# A nanobody against an octopus dioxygenase-like protein

A tryptophan on one of the target's helices stood out in this site, with several nanobody side chains gathered around it. The target was the 2-aminoethanethiol dioxygenase-like protein of Octopus vulgaris.

Target sequence: MSLLQLIGKAAYKCILSSNKKSDFQELKNLFSRVQKSDLNFTACSDYDLDKYRQIFLQIFEDTKIMAFIVILAENARIPLHDHHQMNGFVKIIEGCAKVETFTPVKEGRSPSEIICRRELEGEITSETKSCLTLSPNFGNIHQLSAINGPCAFFDILFPPYESDCLADIWKDIRERIKYRGKIFWGKANIGNFGFEWIDG

Starting nanobody: DVQLQASGGGSVQAGGSLRLSCVASQNIVPFYLVGWYRQVPGSQRERVALIRFLRTKYAGSVEGRFTISRDNAKNSIYLQMNNLKPEDSAVYYCRAGSYLGYWGQGTQVTVSS

Predicted starting complex, target first:
């Protein structure tokens, strides 16, 4: 059984157990072992990063799980965003990323504001032994940028339980949220915007 | 920032169909929560349809008539609107994100009886 197949099974185990801590840790350990060879990924230089500053390579998708590779040209960024009601795991497989992650802690002074705690600010490389994680209550808001050259990372997103996450979002989603404190809103300065699928 | 451009609005008689399109400036459609909203002047903006991965949800008033879909290769989402009614007349907006949301410019849909 391939490492990717083990990761898929471990992600479903997390879903079925409602994110039991031992199941989450098992997945974290598996995900942290991912390397380029596990993904049939050779190099960032195989891609036209002058034309396409961000490239997404879908590995698989079903009703629960999305797995993909992101390739960023040097200084390209995935701007500040969140994955409401999702678990996520990110492994850098080539290059270096500057990463910031945040956890919402309370409402701000208006309905469009939320106060966050910064969980991480740092540089992560393909040599970093562990992966990044996020969950509904930890590090769910983040941004990443490629520094010192292009960067590629493997990412998986899935809900922490079987219930209908869209129904929960439907009830609770706000139209606009501004973050205060240590979160910065930045505008992506991207040239071309591209997308590519990989059969696999 | 993510920029979203909505298009495909127009005028149609009741019972007709329209297809709205929304193109994102960044390649984020596969993993963002995305959706369509609408607003009649003087009213609050209301959710019409959401999609994330292969899951969808609709407002009760449009279920069975509207279909949200996604084309990850084109970084686009769509709203197919069938059997349109005058009460579907509104400005339609696309949105990407959950807590942090990016809005498109609206596209007008007008359904005449």

All structures and effects on binding came from computation, not measurement. Numbering is sequential along each chain and follows no antibody scheme. Every replacement was made in the nanobody, and each round was compared with the working design, the best one so far.

## CDR1 and the aromatic patch

Round 1 combined F31R and Y102H. In CDR1, the first binding loop, F31 had rested against target F56, F68 and H83. In CDR3, Y102 had touched target W185 and hydrogen-bonded to the backbone of L80. The calculation strongly disfavored the pair, and no reliable complex emerged. Burying a charge among aromatic rings may have been costly, though the two effects could not be separated.

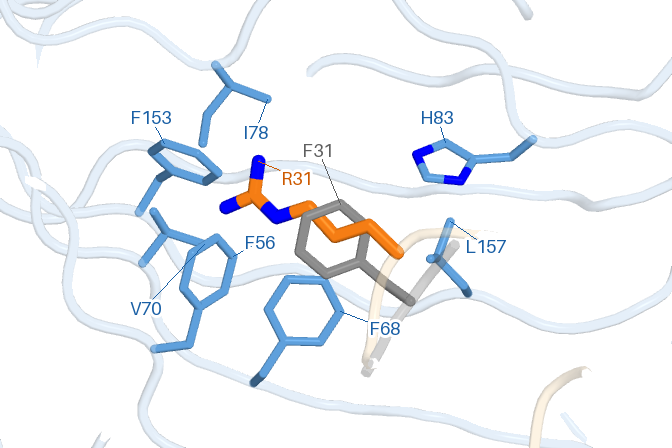
F31R on the earlier pose near target F56, F68 and H83, with the old side chain gray, the new one orange and the target blue. Here and below, any dashes link polar atoms that lie close in one sampled model; the discussion ignores those that don't recur across predictions.

Round 2 tried F31Y at the same patch, along with L33G, where leucine had touched target I169. The predicted effect was strongly negative, and the new contacts were uncertain. Tyrosine adds a hydroxyl that needs a partner if buried, while glycine removes packing and loosens the backbone. Either could have mattered.

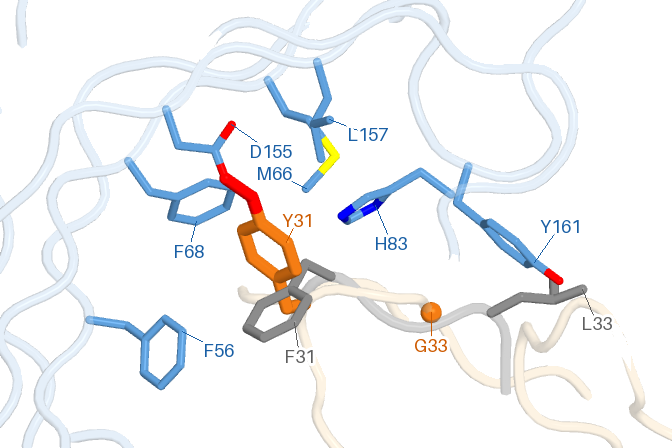
F31Y and L33G, with target F56, M66, F68 and H83.

## The target's helix and the neighboring loops

In round 3 the replacements were L50S and R55Y. L50 had leaned on the helical tryptophan, target W170. R55 had touched target T63 and formed a salt bridge with D164, while lying near the like-charged K64. This variant was expected to be a much weaker binder and could not be placed with confidence. Serine may have been too small and polar to cover the tryptophan.

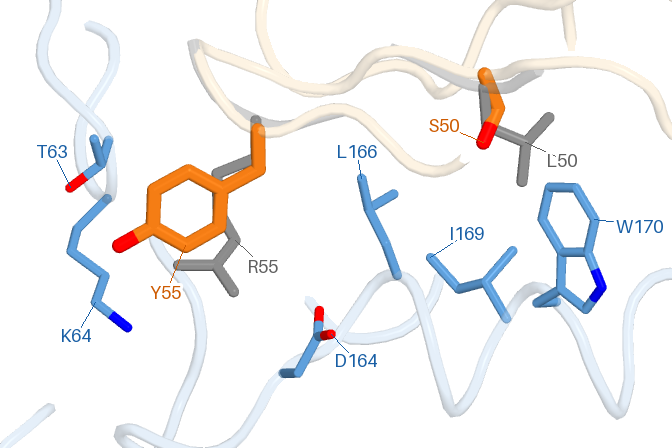
R55Y and L50S on the earlier pose, with target T63, K64, D164 and W170.

Round 4 paired P30F with A59I. P30 had contacted target F195, and A59 target W170. The combination was computed to be highly unfavorable, leaving no trustworthy structure. Losing proline's rigidity might have reshaped CDR1, or isoleucine, which branches next to the backbone, might have fitted poorly.

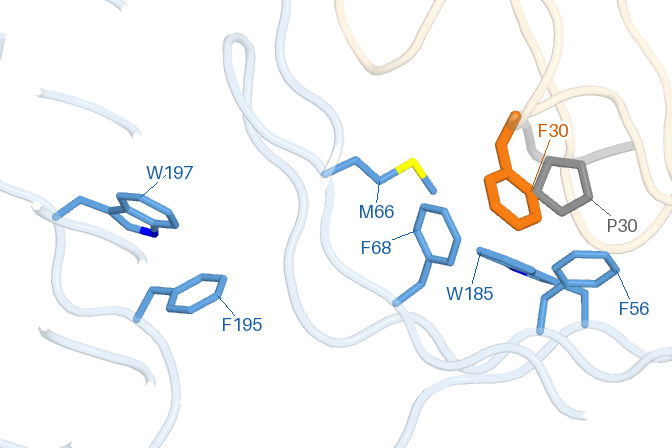
P30F among target F56, F195 and W197.

## CDR1 and CDR2 along the target's strands and turn

Round 5 introduced N27Y and L54N. N27 had lain against target F56, F193 and F195, with hydrogen bonds to Q54 and the G194 backbone. L54 had covered target E61, D62 and T63. The design was predicted to bind far worse. Its placement was unresolved, so crowding by the larger ring at position 27 was only a possibility.

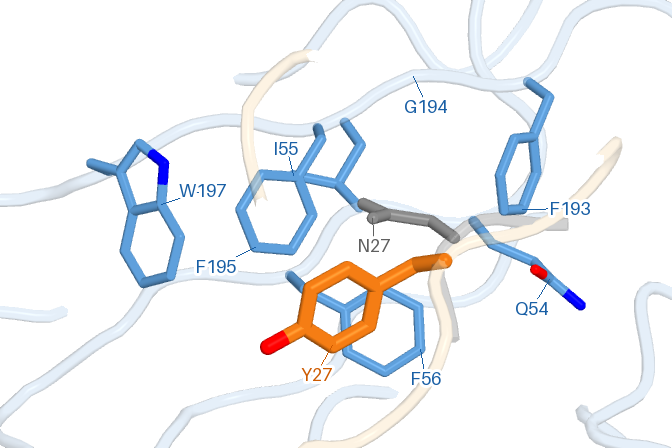
N27Y on the earlier pose, beside target Q54, F56, F193 and F195.

Round 6 made F53H and Y102V. F53 had nestled among target E61, K64, I65, M66, M86 and L157, while Y102 had bonded to the target's L80 backbone. The calculation heavily disfavored this variant and gave no dependable pose. Histidine probably suited the methionines and leucine less well than phenylalanine did, and valine's side chain cannot hydrogen-bond.

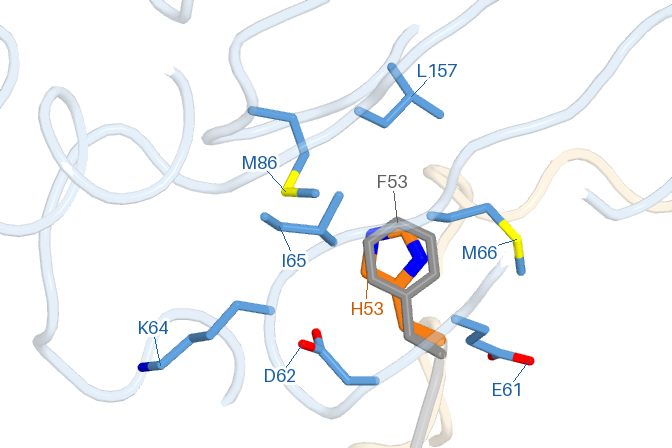
F53H on the earlier pose, amid target I65, M66, M86 and L157.

Round 7 altered those same contacts with F53V and Y102N. The predicted effect was again strongly negative, with no credible arrangement of the chains. Valine is hydrophobic but may have left the pocket underfilled, and asparagine may have been too short to reach target L80.

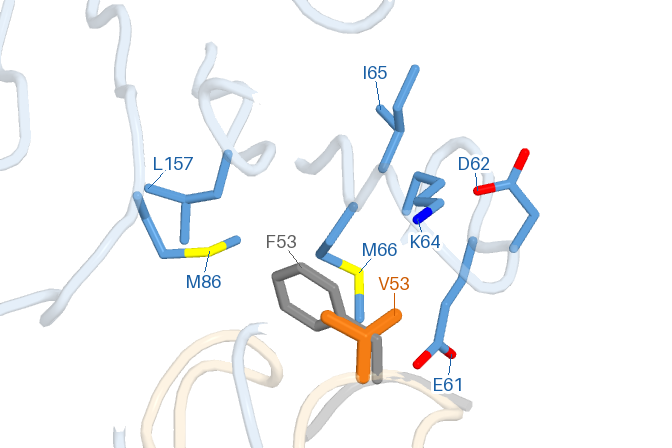
F53V on the earlier pose, with target M66, M86 and L157.

Round 8, still built on the starting sequence, combined N27L and R55S. N27 had sat by target Q54 and F56, and R55 near target T63, K64 and D164. The pair was favored by the calculation and became the working design.

The nanobody shifted. L27 kept the backbone hydrogen bond to target Q54 and packed against Q54, F56 and V70, while S55 bonded to the target's T63 backbone. Binder V2, P30 and F31 gained contacts with target P79, F56 and I78, respectively, although binder R95 let go of target E175. Leucine plausibly suited the hydrophobic strand surface, and serine may have relieved repulsion from target K64 at the price of a salt bridge. Neither could be credited alone.

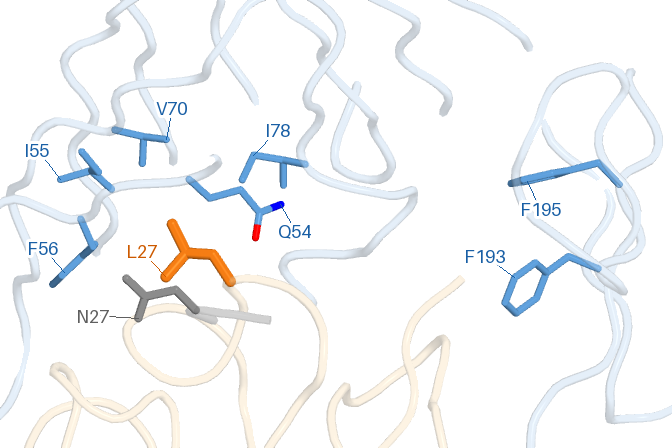
N27L beside target Q54, F56 and V70.

Round 9 tested L27F and L50F. L27 had touched target Q54, F56 and V70, and L50 target L166, W170 and I173. The result was expected to be a weaker binder. F27 retained only target F56, F50 lost target L166, and binder V2 and F31 gave up their recent gains. The rigid rings seemed to fit less closely than the leucines.

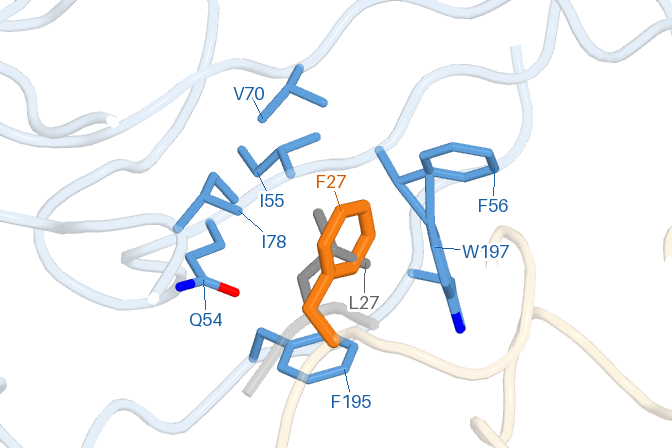
L27F with target Q54, F56 and V70.

## CDR3 and the histidine-rich loop

Round 10 brought Y99F and Y102K. Y99 had made a backbone hydrogen bond to target D82 and contacted D82, H84, P104, I114 and R176. Y102 had still held the target's L80 backbone. The pair was computed to be very unfavorable, and its contacts could not be read reliably. Lysine was the more drastic change and may have lost that hold, but position 99 could also have contributed.

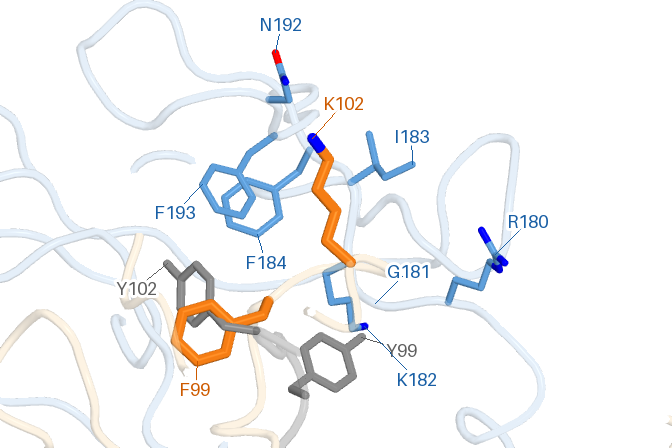
Y99F and Y102K on the earlier pose, with target R180, K182 and F184.

In round 11, Y32H accompanied G101E. Y32 had packed against target H81 and hydrogen-bonded to it, whereas G101 had only grazed target G181. This design was predicted to bind much worse, with no clear pose to explain why. A shorter ring might have missed H81, or CDR3 might have needed glycine's flexibility.

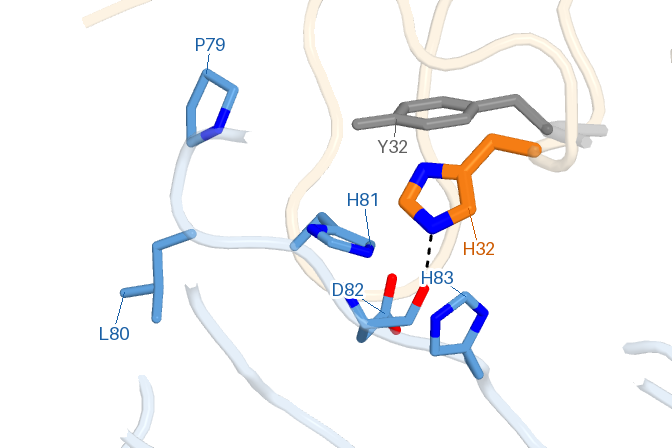
Y32H near target H81, D82 and H83.

## Across the strands, loops and helix

Round 12 installed L27Y and L54Y. The leucines had contacted target Q54, F56 and V70, and target E61, D62 and T63, respectively. The predicted effect was negative. Y54 kept the same neighbors, but Y27 lay against target F56, F195 and W197, losing V70 and the bond to Q54. Binder V2, P30 and F31 lost their round 8 gains, though F31 picked up target M66. As in round 9, a ring at position 27 appeared to unsettle nearby packing.

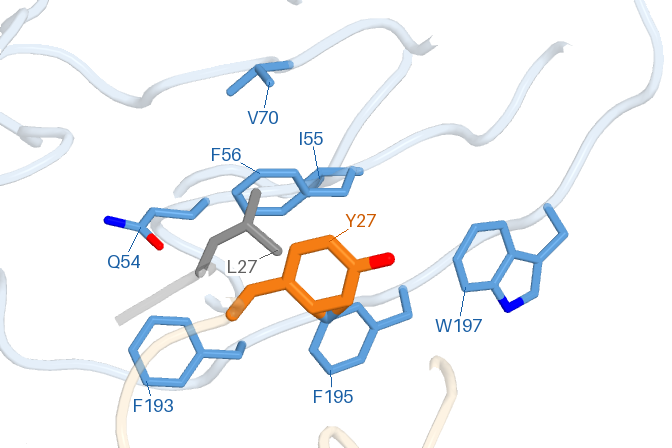
L27Y among target Q54, F56, F195 and W197.

Round 13 joined L54K with Y99E. L54 had lain along target E61 to T63, and Y99 among target D82, H84, P104, I114 and R176. Computed to be favorable, both replacements entered the working design.

K54 preserved the packing and added a bond between its backbone and that of target D62. E99 kept its backbone bond to target D82 and its contact with H84, and engaged R176 through both a salt bridge and a backbone hydrogen bond. Framework residues Y37 and R47 gained a hydrogen bond and a salt bridge, respectively, to target E175, while binder Q26 and R47 lost some packing. Matching charges offered a likely explanation, with lysine beside an acidic turn and glutamate beside arginine.

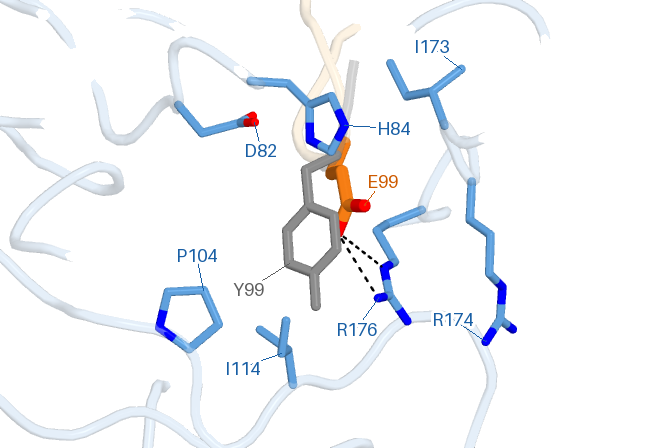
Y99E with target D82, H84 and R176.

Round 14 made L50G and Y102F. L50 had rested on target L166 and W170, and Y102 had bonded to the target's L80 backbone. The variant was strongly disfavored by the calculation, and no convincing complex formed. Glycine removed a hydrophobic side chain and phenylalanine a hydroxyl, so lost packing, a lost hydrogen bond or both could have been responsible.

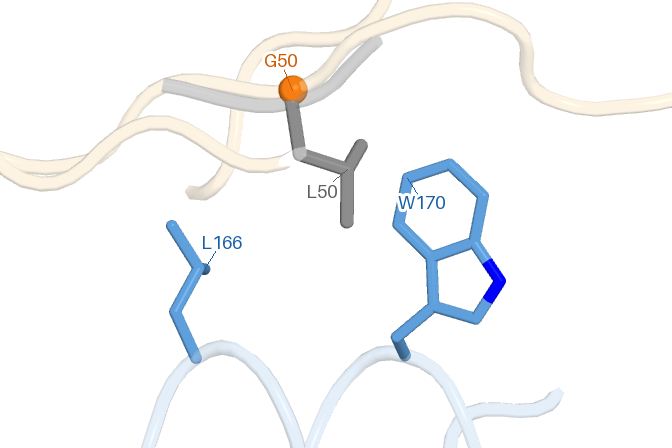
L50G on the earlier pose, next to target L166 and W170.

Round 15 combined Q26H and A59L. Q26 had hydrogen-bonded to target Q54, and A59 had touched target W170. The variant was predicted to bind better and was kept. H26 made a backbone hydrogen bond to target Q54, and binder I28 took over from L27 against target Q54, F56 and V70. L59 stayed on the tryptophan. The gain may have come from the rearranged CDR1 or from leucine covering W170 more fully.

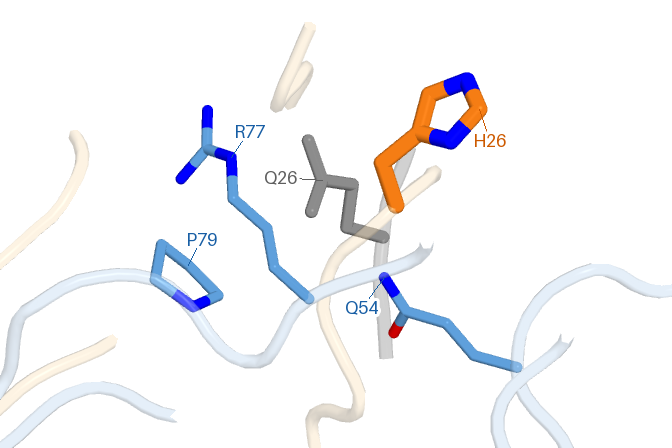
Q26H near target Q54, R77 and P79.

## The interface as a whole

The best design carried Q26H, N27L, L54K, R55S, A59L and Y99E. It had a confidently modelled interface and was expected to be a much stronger binder than the start.

Final nanobody: DVQLQASGGGSVQAGGSLRLSCVASHLIVPFYLVGWYRQVPGSQRERVALIRFKSTKYLGSVEGRFTISRDNAKNSIYLQMNNLKPEDSAVYYCRAGSELGYWGQGTQVTVSS

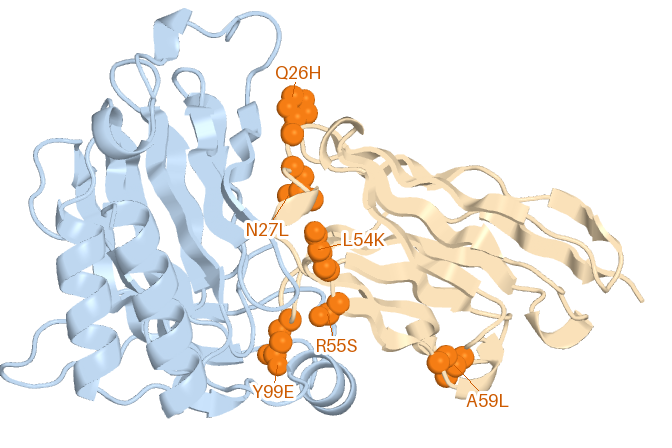
The whole final complex, with the target pale blue, the binder pale orange and side chains that differ from the start as orange spheres.

The predictions favored hydrophobic contact in three places: binder F31 and I28 around target F56, binder F53 between target M66 and M86, and binder L50 and L59 on target W170. Around these they favored matched polar groups, with binder E99 facing target R176, K54 and a small S55 along the target's D62 and T63 turn, and Y102 reaching the target's L80 backbone.

They argued against aromatic rings at binder position 27, shrinking or enlarging L50, and making F31 or F53 more polar. Every variant that replaced Y102 was also strongly disfavored. Because replacements always came in pairs, each of these preferences remained an inference about the individual position.